# Fitting a minibinder to a DNA topoisomerase domain

An isoleucine on one strand of the target offers a nonpolar surface right beside a negatively charged aspartate. The target is a DNA topoisomerase domain protein from Bacilli, and an 88-residue minibinder lays its fourth helix across this spot.

Target sequence: MNLNNREETITLLKELNEKGYQYVVRDEDMPYLCCFSLKPKKYLDINGWGYIDPDAPKAMMAYAIKNTDITEISWSNRSATSITDFLVGA

Starting binder: QLSLNLAEFREEVIEKAAKNPDKADEIFDEAFKELLDLVRRLRAAGVKDDEDFEQFQDLSEKQVESLVKRHVAYDRKQFEARREKAQQ

Folding the sequences together gives this model.
Amino acid sequence: MNLNNREETITLLKELNEKGYQYVVRDEDMPYLCCFSLKPKKYLDINGWGYIDPDAPKAMMAYAIKNTDITEISWSNRSATSITDFLVGA
Amino acid sequence: QLSLNLAEFREEVIEKAAKNPDKADEIFDEAFKELLDLVRRLRAAGVKDDEDFEQFQDLSEKQVESLVKRHVAYDRKQFEARREKAQQ
Repeated sequence: MNLNNREETITLLKELNEKGYQYVVRDEDMPYLCCFSLKPKKYLDINGWGYIDPDAPKAMMAYAIKNTDITEISWSNRSATSITDFLVGA
Repeated sequence: QLSLNLAEFREEVIEKAAKNPDKADEIFDEAFKELLDLVRRLRAAGVKDDEDFEQFQDLSEKQVESLVKRHVAYDRKQFEARREKAQQ
């Protein structure tokens, strides 16, 4: 598995943020982060994060970043992490 | 050739279910089987440079099945949300 370390992941998050991705999450037990352009919700019945808006089907996640060492972005989080907030506080 | 487009797959299955909502359970069950088969074929073919397929690389078979199930469950949830809005 070609994992990105913390610094490589931060670089990728910056690039994705410039492309309009604003939120990052981790689904349960997955070795990657998922990025969204709109704020996803945590759905326990589907075991994953998603954005459900009948008028905005484009909000669905489009990108995965292989990473396991950013543990503060995890399935235990109650809400999606803002990429800009993460980059400032990191 | 062989590629994955999750957004297109979602819209196709939702359209099928919207045209025959009494058979939605059957339609989404078949969608799971179809998407799982496609993902397995892409993995066996060693597909690279496919944005939607990348998330399925380097996973165990159990993780692949779980992730496909998650995508189809999300599509079902989107279908239900659209149908609920249409009834308001």

Every structure and every effect on binding described here is computed, not measured. Each variant is built on and compared with the parent, meaning the best design so far. Residues belong to the binder unless marked as the target's.

## Helix 4 and its flanking contacts

How would Gln55Asp with Lys77Tyr change the binder's engagement with the target?

Prediction: It weakens engagement greatly. In the parent, Lys77 on helix 4 lies against target Tyr43 and Ile52 and forms a salt bridge with target Asp45, while Gln55 on helix 3 only grazes the surface. The variant cannot be placed reliably. Losing the charge pair is a plausible cause, though neither substitution is tested alone.

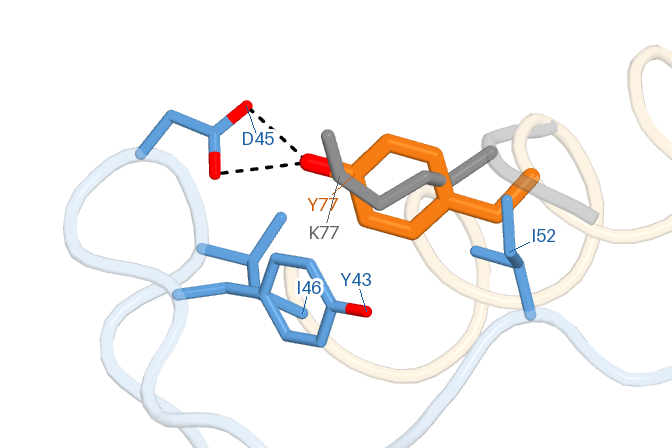
Lys77Tyr, with the old side chain gray, the new one orange, and target Tyr43, Asp45, Ile46 and Ile52 blue. Only one of the repeated predictions is pictured each time, with dashes for its possible hydrogen bonds; the text goes by what most predictions agree on, which may be fewer bonds.

Do Ala7Phe and Leu67Ala give better predicted affinity than the parent has?

Prediction: Yes, better affinity, and both are carried forward. Ala7 on helix 1 has no lasting contact, whereas phenylalanine reaches target Pro57 and Lys58, whose hydrocarbon portions suit an aromatic ring. Position 67 stays marginal near target Met30, and Arg70 gains contact with target Gly48. The added packing may explain the pair's benefit.

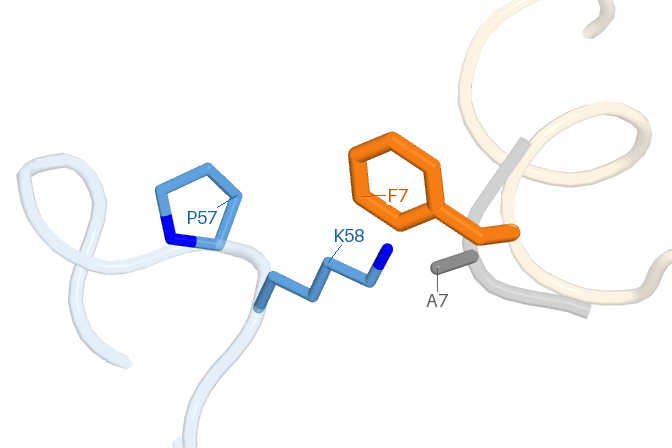
Ala7Phe beside target Pro57 and Lys58.

Would Glu54Met, Arg70Pro and Lys77Arg help or hurt the interaction?

Prediction: Hurt, so the parent stays. Proline gives up Arg70's salt bridge to target Asp27 and its hydrogen bond to the backbone of target Asn47, and may strain helix 4. Arg77 preserves the pairing with target Asp45, while position 54 moves from target Ala64 to target Tyr63 and Lys66. Proline is a likely contributor, but the effects cannot be separated.

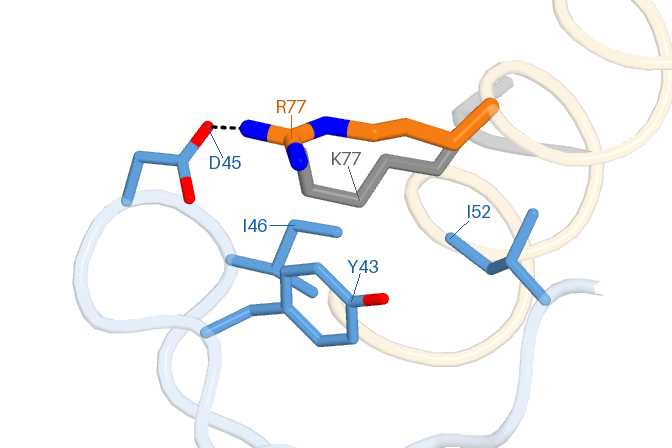
Lys77Arg among target Tyr43, Asp45, Ile46 and Ile52.

What is the verdict on Leu59Tyr with Lys77Ala?

Prediction: Very unfavourable, with much weaker binding. Leu59, in the loop before helix 4, nestles against target Met30, Pro31 and Tyr32. Tyrosine may be too bulky there, and alanine cannot replace Lys77's salt bridge to target Asp45. No dependable bound arrangement emerges, so both explanations remain inferences.

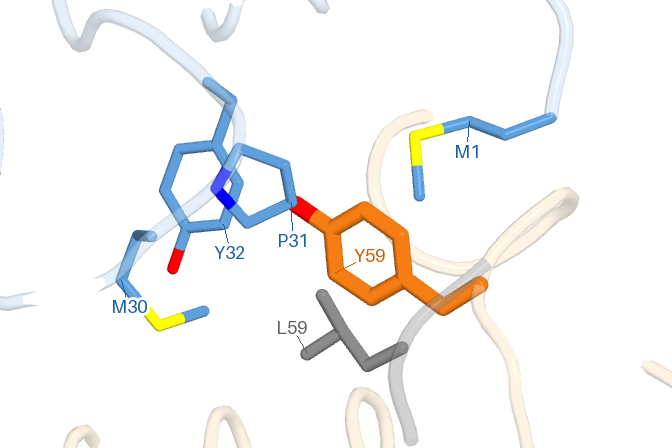
Leu59Tyr near target Met1, Met30, Pro31 and Tyr32.

Where does the variant with Leu59Ile and Gln63Glu stand relative to the parent?

Prediction: Behind it. Isoleucine, which branches closer to the backbone, retains only target Pro31 from leucine's patch. Glu63 on helix 4 touches target Met30 and Pro31 but lacks the amide that donates Gln63's hydrogen bond to the backbone of target Asp29. Asp58 also loses its salt bridge to target Lys66. Any of these losses could matter.

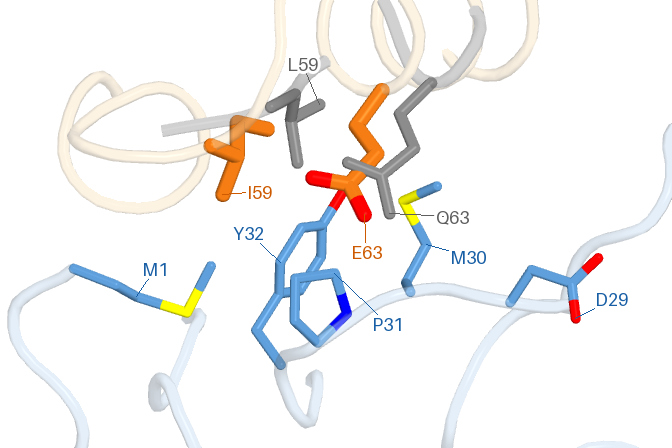
Gln63Glu and Leu59Ile with target Asp29, Met30, Pro31 and Tyr32.

How would Tyr74Leu change engagement with the target?

Prediction: It strengthens engagement, and Leu74 joins the parent. On helix 4, tyrosine contacts target Gly50, Tyr51 and Ile52 and hydrogen-bonds to the backbone of that Tyr51. Leucine gives up the bond, keeps target Gly50 and meets target Tyr43 and Ile46. A compact nonpolar side chain apparently fits well enough to outweigh the lost bond.

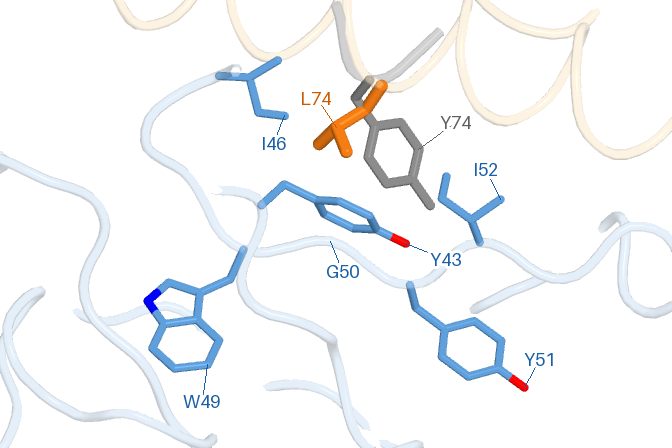
Tyr74Leu among target Tyr43, Ile46, Gly50, Tyr51 and Ile52.

Does Ala81Trp give better predicted affinity than the parent has?

Prediction: No, far poorer affinity. Ala81, further along helix 4, rests against target Pro54. Tryptophan also reaches target Ile52, but Gln78 loses its hydrogen bond to the backbone of target Asp53, Lys85 leaves target Pro54, and Phe7 leaves target Lys58. The large ring probably crowds a place where the helix needs to lie close.

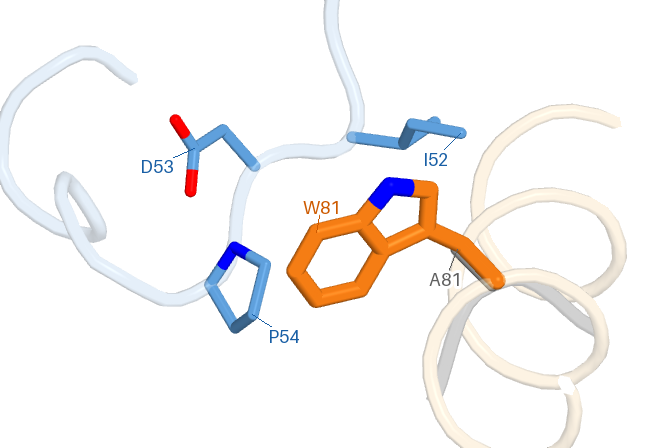
Ala81Trp beside target Ile52, Asp53 and Pro54.

## Helix 3 and the neighbouring helices

Would Glu51Leu with Gln57Met help or hurt the interaction?

Prediction: Neither, really, and the parent is retained. Both sit on helix 3. Leu51 touches target Tyr63 as glutamate does, while Met57 loses only a glancing contact with target Lys66. In this parent, neither polar group appears essential.

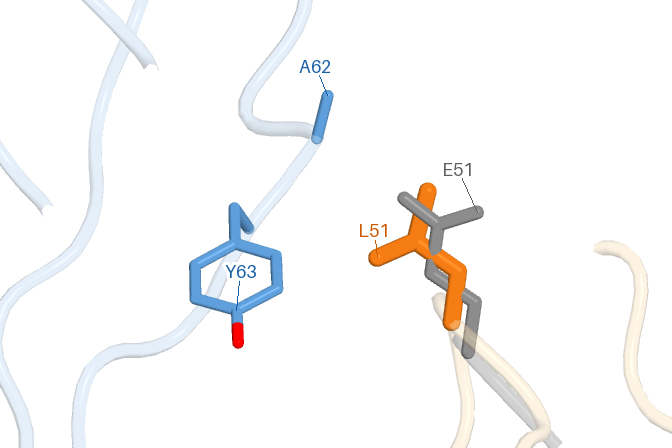
Glu51Leu beside target Ala62 and Tyr63.

What is the verdict on Glu54Leu, Leu74Tyr and Lys85Leu?

Prediction: Unfavourable, with far weaker binding. Leu85, near the end of helix 4, still meets target Pro54 but forfeits the salt bridge to target Asp55. Leu54 loses glutamate's faint contact with target Lys66. Tyr74 regains its bond to the backbone of target Tyr51, yet reverses an earlier improvement. All three may contribute.

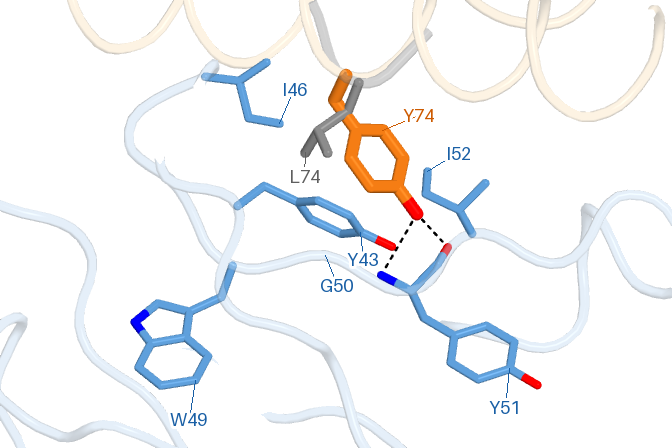
Leu74Tyr among target Tyr43, Ile46, Gly50, Tyr51 and Ile52.

Where does the Phe32Tyr variant stand relative to the parent?

Prediction: Level with it, so Phe32 stays. Neither ring on helix 2 makes sustained contact with the target, which probably explains why the added hydroxyl matters little. Arg70's hydrogen bond to target Asn47 disappears without an evident cost.

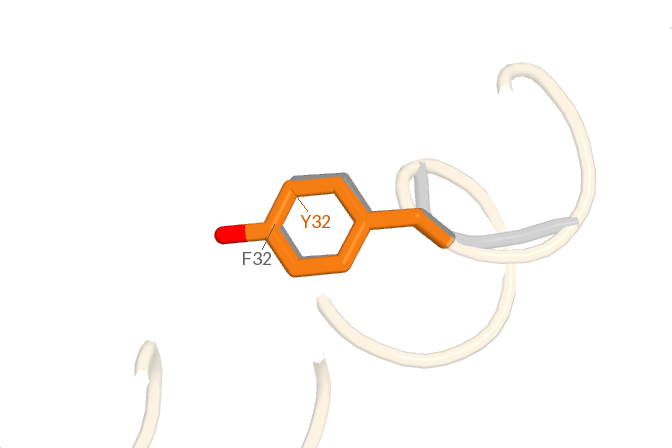
Phe32Tyr, with no target residue close enough to be drawn.

## The middle of helix 4

How would Ala73Pro change engagement with the target?

Prediction: It weakens engagement sharply. Both residues touch target Ile46, but Gln63, earlier in the helix, loses its hydrogen bond to target Asp29 and its contact with target Met30. Proline lacks the backbone NH that helps hold a helix together, so a distortion may spread from this position.

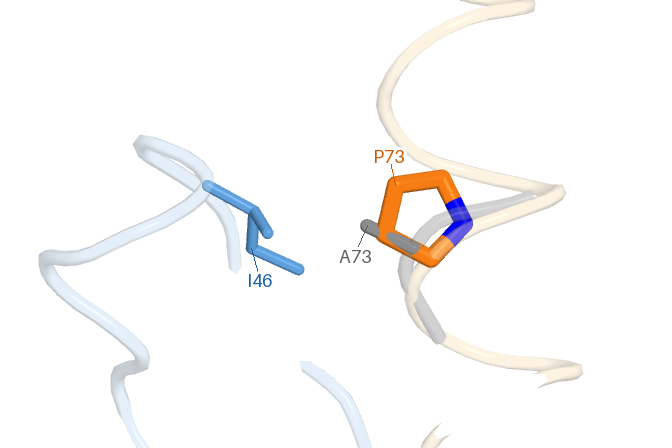
Ala73Pro beside target Ile46.

Do Arg10Lys, Ser66Thr and Arg70Lys improve on the parent's predicted affinity?

Prediction: Yes, and all three are carried forward. Threonine's extra methyl group suits target Met30, which serine only skims. Lys70 keeps the bond to the backbone of target Asn47 and the contact with target Gly48, but drops the salt bridge to target Asp27. Lys10 on helix 1 brushes target Met61, where arginine has no stable contact.

Elsewhere, Gln55 gains target Ala64, Gln57 hydrogen-bonds to target Lys66, and Lys77 reaches target Pro54. Phe7 leaves target Pro57 and Lys58, and Leu74 leaves target Tyr43. The benefit may come from this broad resettling, and no single substitution can claim it.

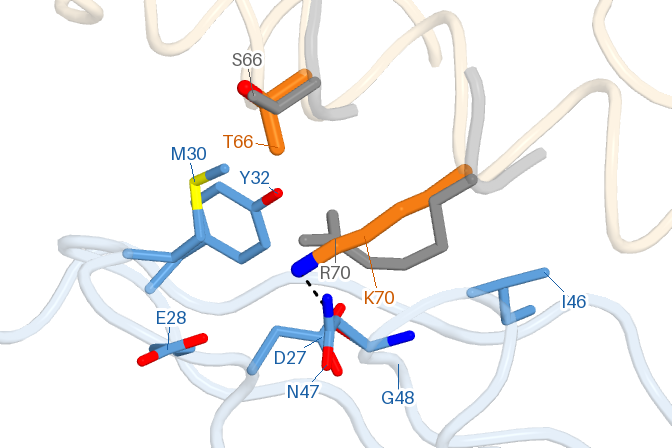
Arg70Lys and Ser66Thr with target Asp27, Met30, Asn47 and Gly48.

## Around target Ala64, Lys66 and Ile46

Would Glu51Lys, Gln55Ala and Ala73Asn help or hurt the interaction?

Prediction: Hurt badly. Lys51 reverses a charge and leaves target Tyr63. Ala55 keeps target Ala64 and adds target Tyr32, while Asn73 sets a polar side chain against nonpolar target Ile46. The binder shifts, losing Gln57's bond to target Lys66 and the contacts of Lys77 and Gln78 with target Pro54. Which substitution drives the movement is unresolved.

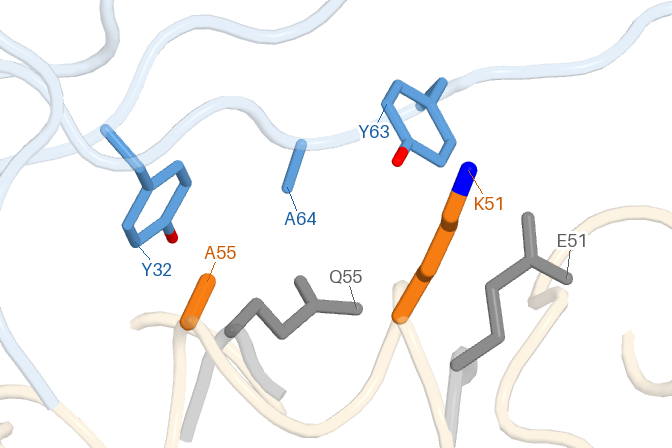
Gln55Ala and Glu51Lys near target Tyr32, Tyr63 and Ala64.

What is the verdict on Glu54Ile?

Prediction: Strongly unfavourable for binding. Glu54 on helix 3 lies against target Lys66, whereas isoleucine only skims that residue and target Ala64. The binder moves, Lys77 and Gln78 leave target Pro54, and Gln78 loses its hydrogen bond to target Asp55. A flexible acidic side chain may suit the nearby lysine, although no salt bridge is modelled between them.

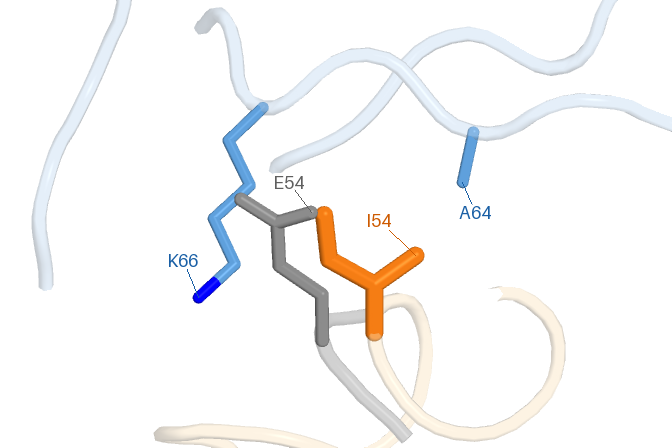
Glu54Ile beside target Ala64 and Lys66.

Where does the variant with Lys10Leu and Leu74Ile stand relative to the parent?

Prediction: Far behind it. Leu10 loses a faint contact with target Met61, while Ile74 keeps target Ile46 and adds target Gly50. These local changes hardly explain so large a drop. Further away, Gln55 leaves target Ala64, and Lys77 and Gln78 exchange target Pro54 for its neighbours, suggesting a less favourable fit overall.

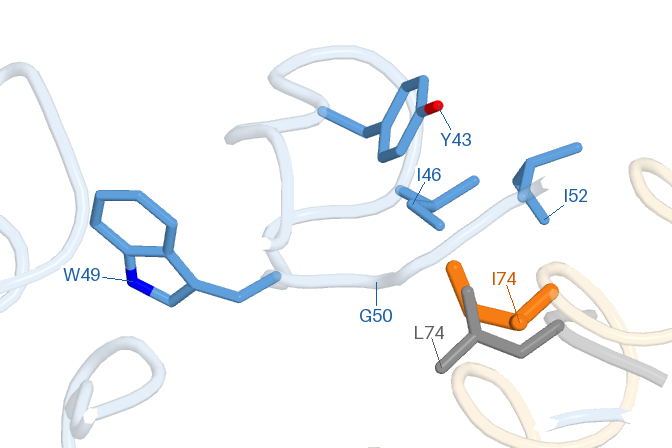
Leu74Ile among target Tyr43, Ile46, Trp49, Gly50 and Ile52.

How would Gln55Met, Gln57Ile and Phe79Tyr change engagement with the target?

Prediction: They weaken engagement. Met55 trades target Ala64 for target Tyr32, and isoleucine's side chain cannot make Gln57's hydrogen bond to target Lys66. Position 79 on helix 4 stays out of the interface, though neighbouring Gln78 loses its bond to target Asp55. The missing polar contacts may account for the decline.

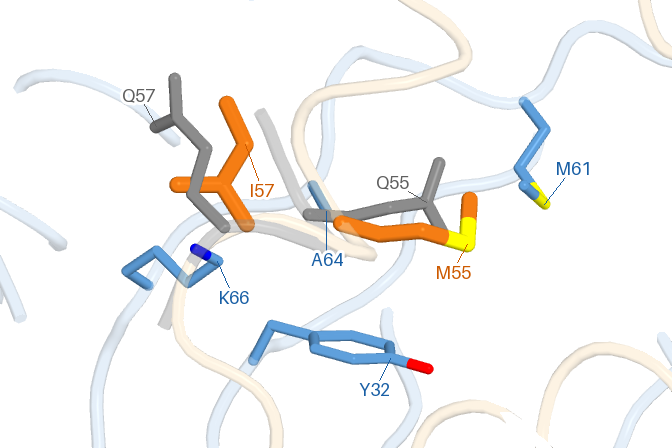
Gln55Met and Gln57Ile with target Tyr32, Met61, Ala64 and Lys66.

Does Glu54Gln give better predicted affinity than the parent has?

Prediction: No, much poorer affinity. Glutamine is about the size of glutamate but neutral. It leaves target Lys66 and merely grazes target Met1, Tyr63 and Ala64. As the binder repositions, Gln57 loses its bond to target Lys66, Gln55 leaves target Ala64, and Phe7 moves off target Met61. This suggests that the negative charge helps seat helix 3.

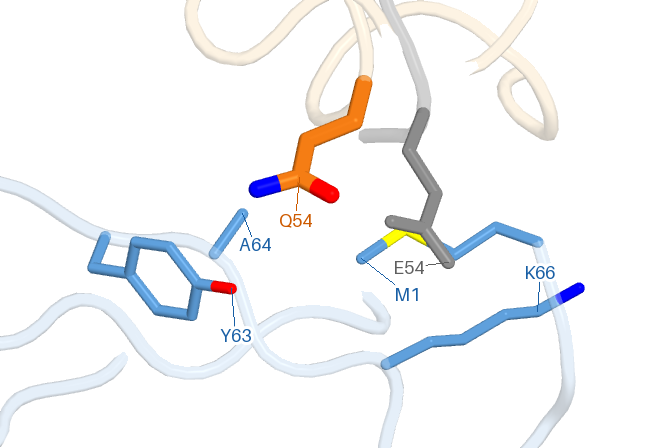
Glu54Gln near target Met1, Tyr63, Ala64 and Lys66.

Would Phe7Gln with Glu54Asp help or hurt the interaction?

Prediction: Hurt severely, so the parent stands. Gln7 loses phenylalanine's contact with target Met61. Asp54 keeps the charge but is shorter, leaving target Lys66 and only brushing target Met1. Gln57 switches its hydrogen bond from that lysine to the backbone of that methionine. Reach may matter as well as charge, although the lost ring could also be responsible.

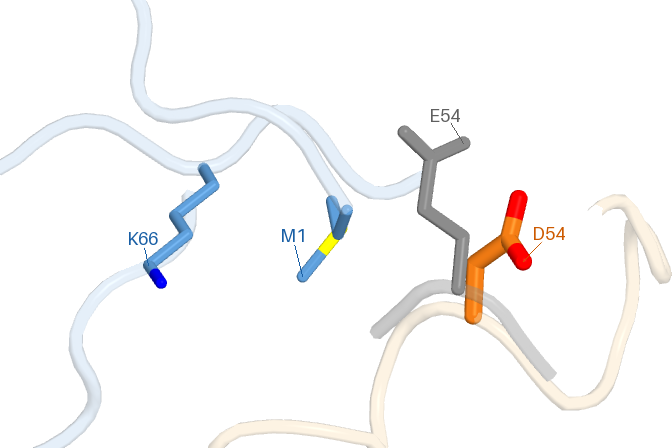
Glu54Asp near target Met1 and Lys66.

## The whole interface

The best design carries Ala7Phe, Arg10Lys, Ser66Thr, Leu67Ala, Arg70Lys and Tyr74Leu. It is predicted to bind far better than the starting binder, and its interface is modelled with confidence.

Final binder: QLSLNLFEFKEEVIEKAAKNPDKADEIFDEAFKELLDLVRRLRAAGVKDDEDFEQFQDLSEKQVETAVKKHVALDRKQFEARREKAQQ

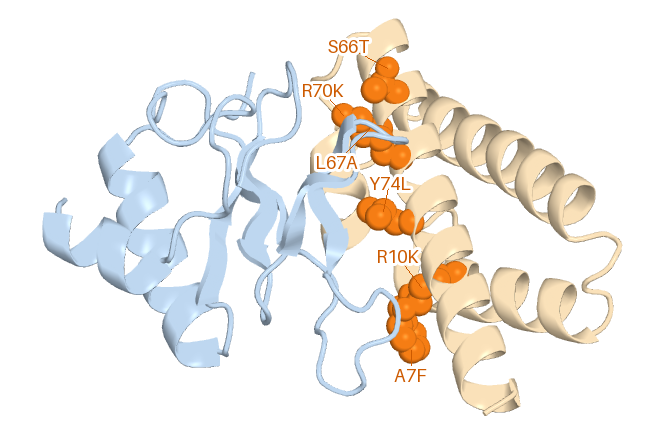
The whole final complex, with the target pale blue, the binder pale orange, and side chains that differ from the start as orange spheres.

The predictions favour an unbroken helix 4 with modest nonpolar side chains at its closest approaches: Ala73 and Leu74 against target Ile46, and Ala81 against target Pro54. Around them, positive residues meet the target's acids, with Lys77 pairing with target Asp45, and Arg82 and Lys85 with target Asp55. Gln63, Lys70 and Gln78 supply hydrogen bonds, and Thr66 rests on target Met30.

On helix 3, the predictions favour glutamate at position 54, beside target Lys66, which Gln57 and the loop residue Asp58 also engage. They also favour Leu59 against target Pro31 and Tyr32 and an aromatic Phe7 against target Met61, although the evidence for these comes from combined substitutions.

The clearest things to avoid, judging by predictions for single substitutions, are proline at 73, a bulky ring at 81, tyrosine in place of leucine at 74, and a neutral replacement for Glu54. Combined variants also caution against proline at 70 and against removing the positive charge at 77 or 85.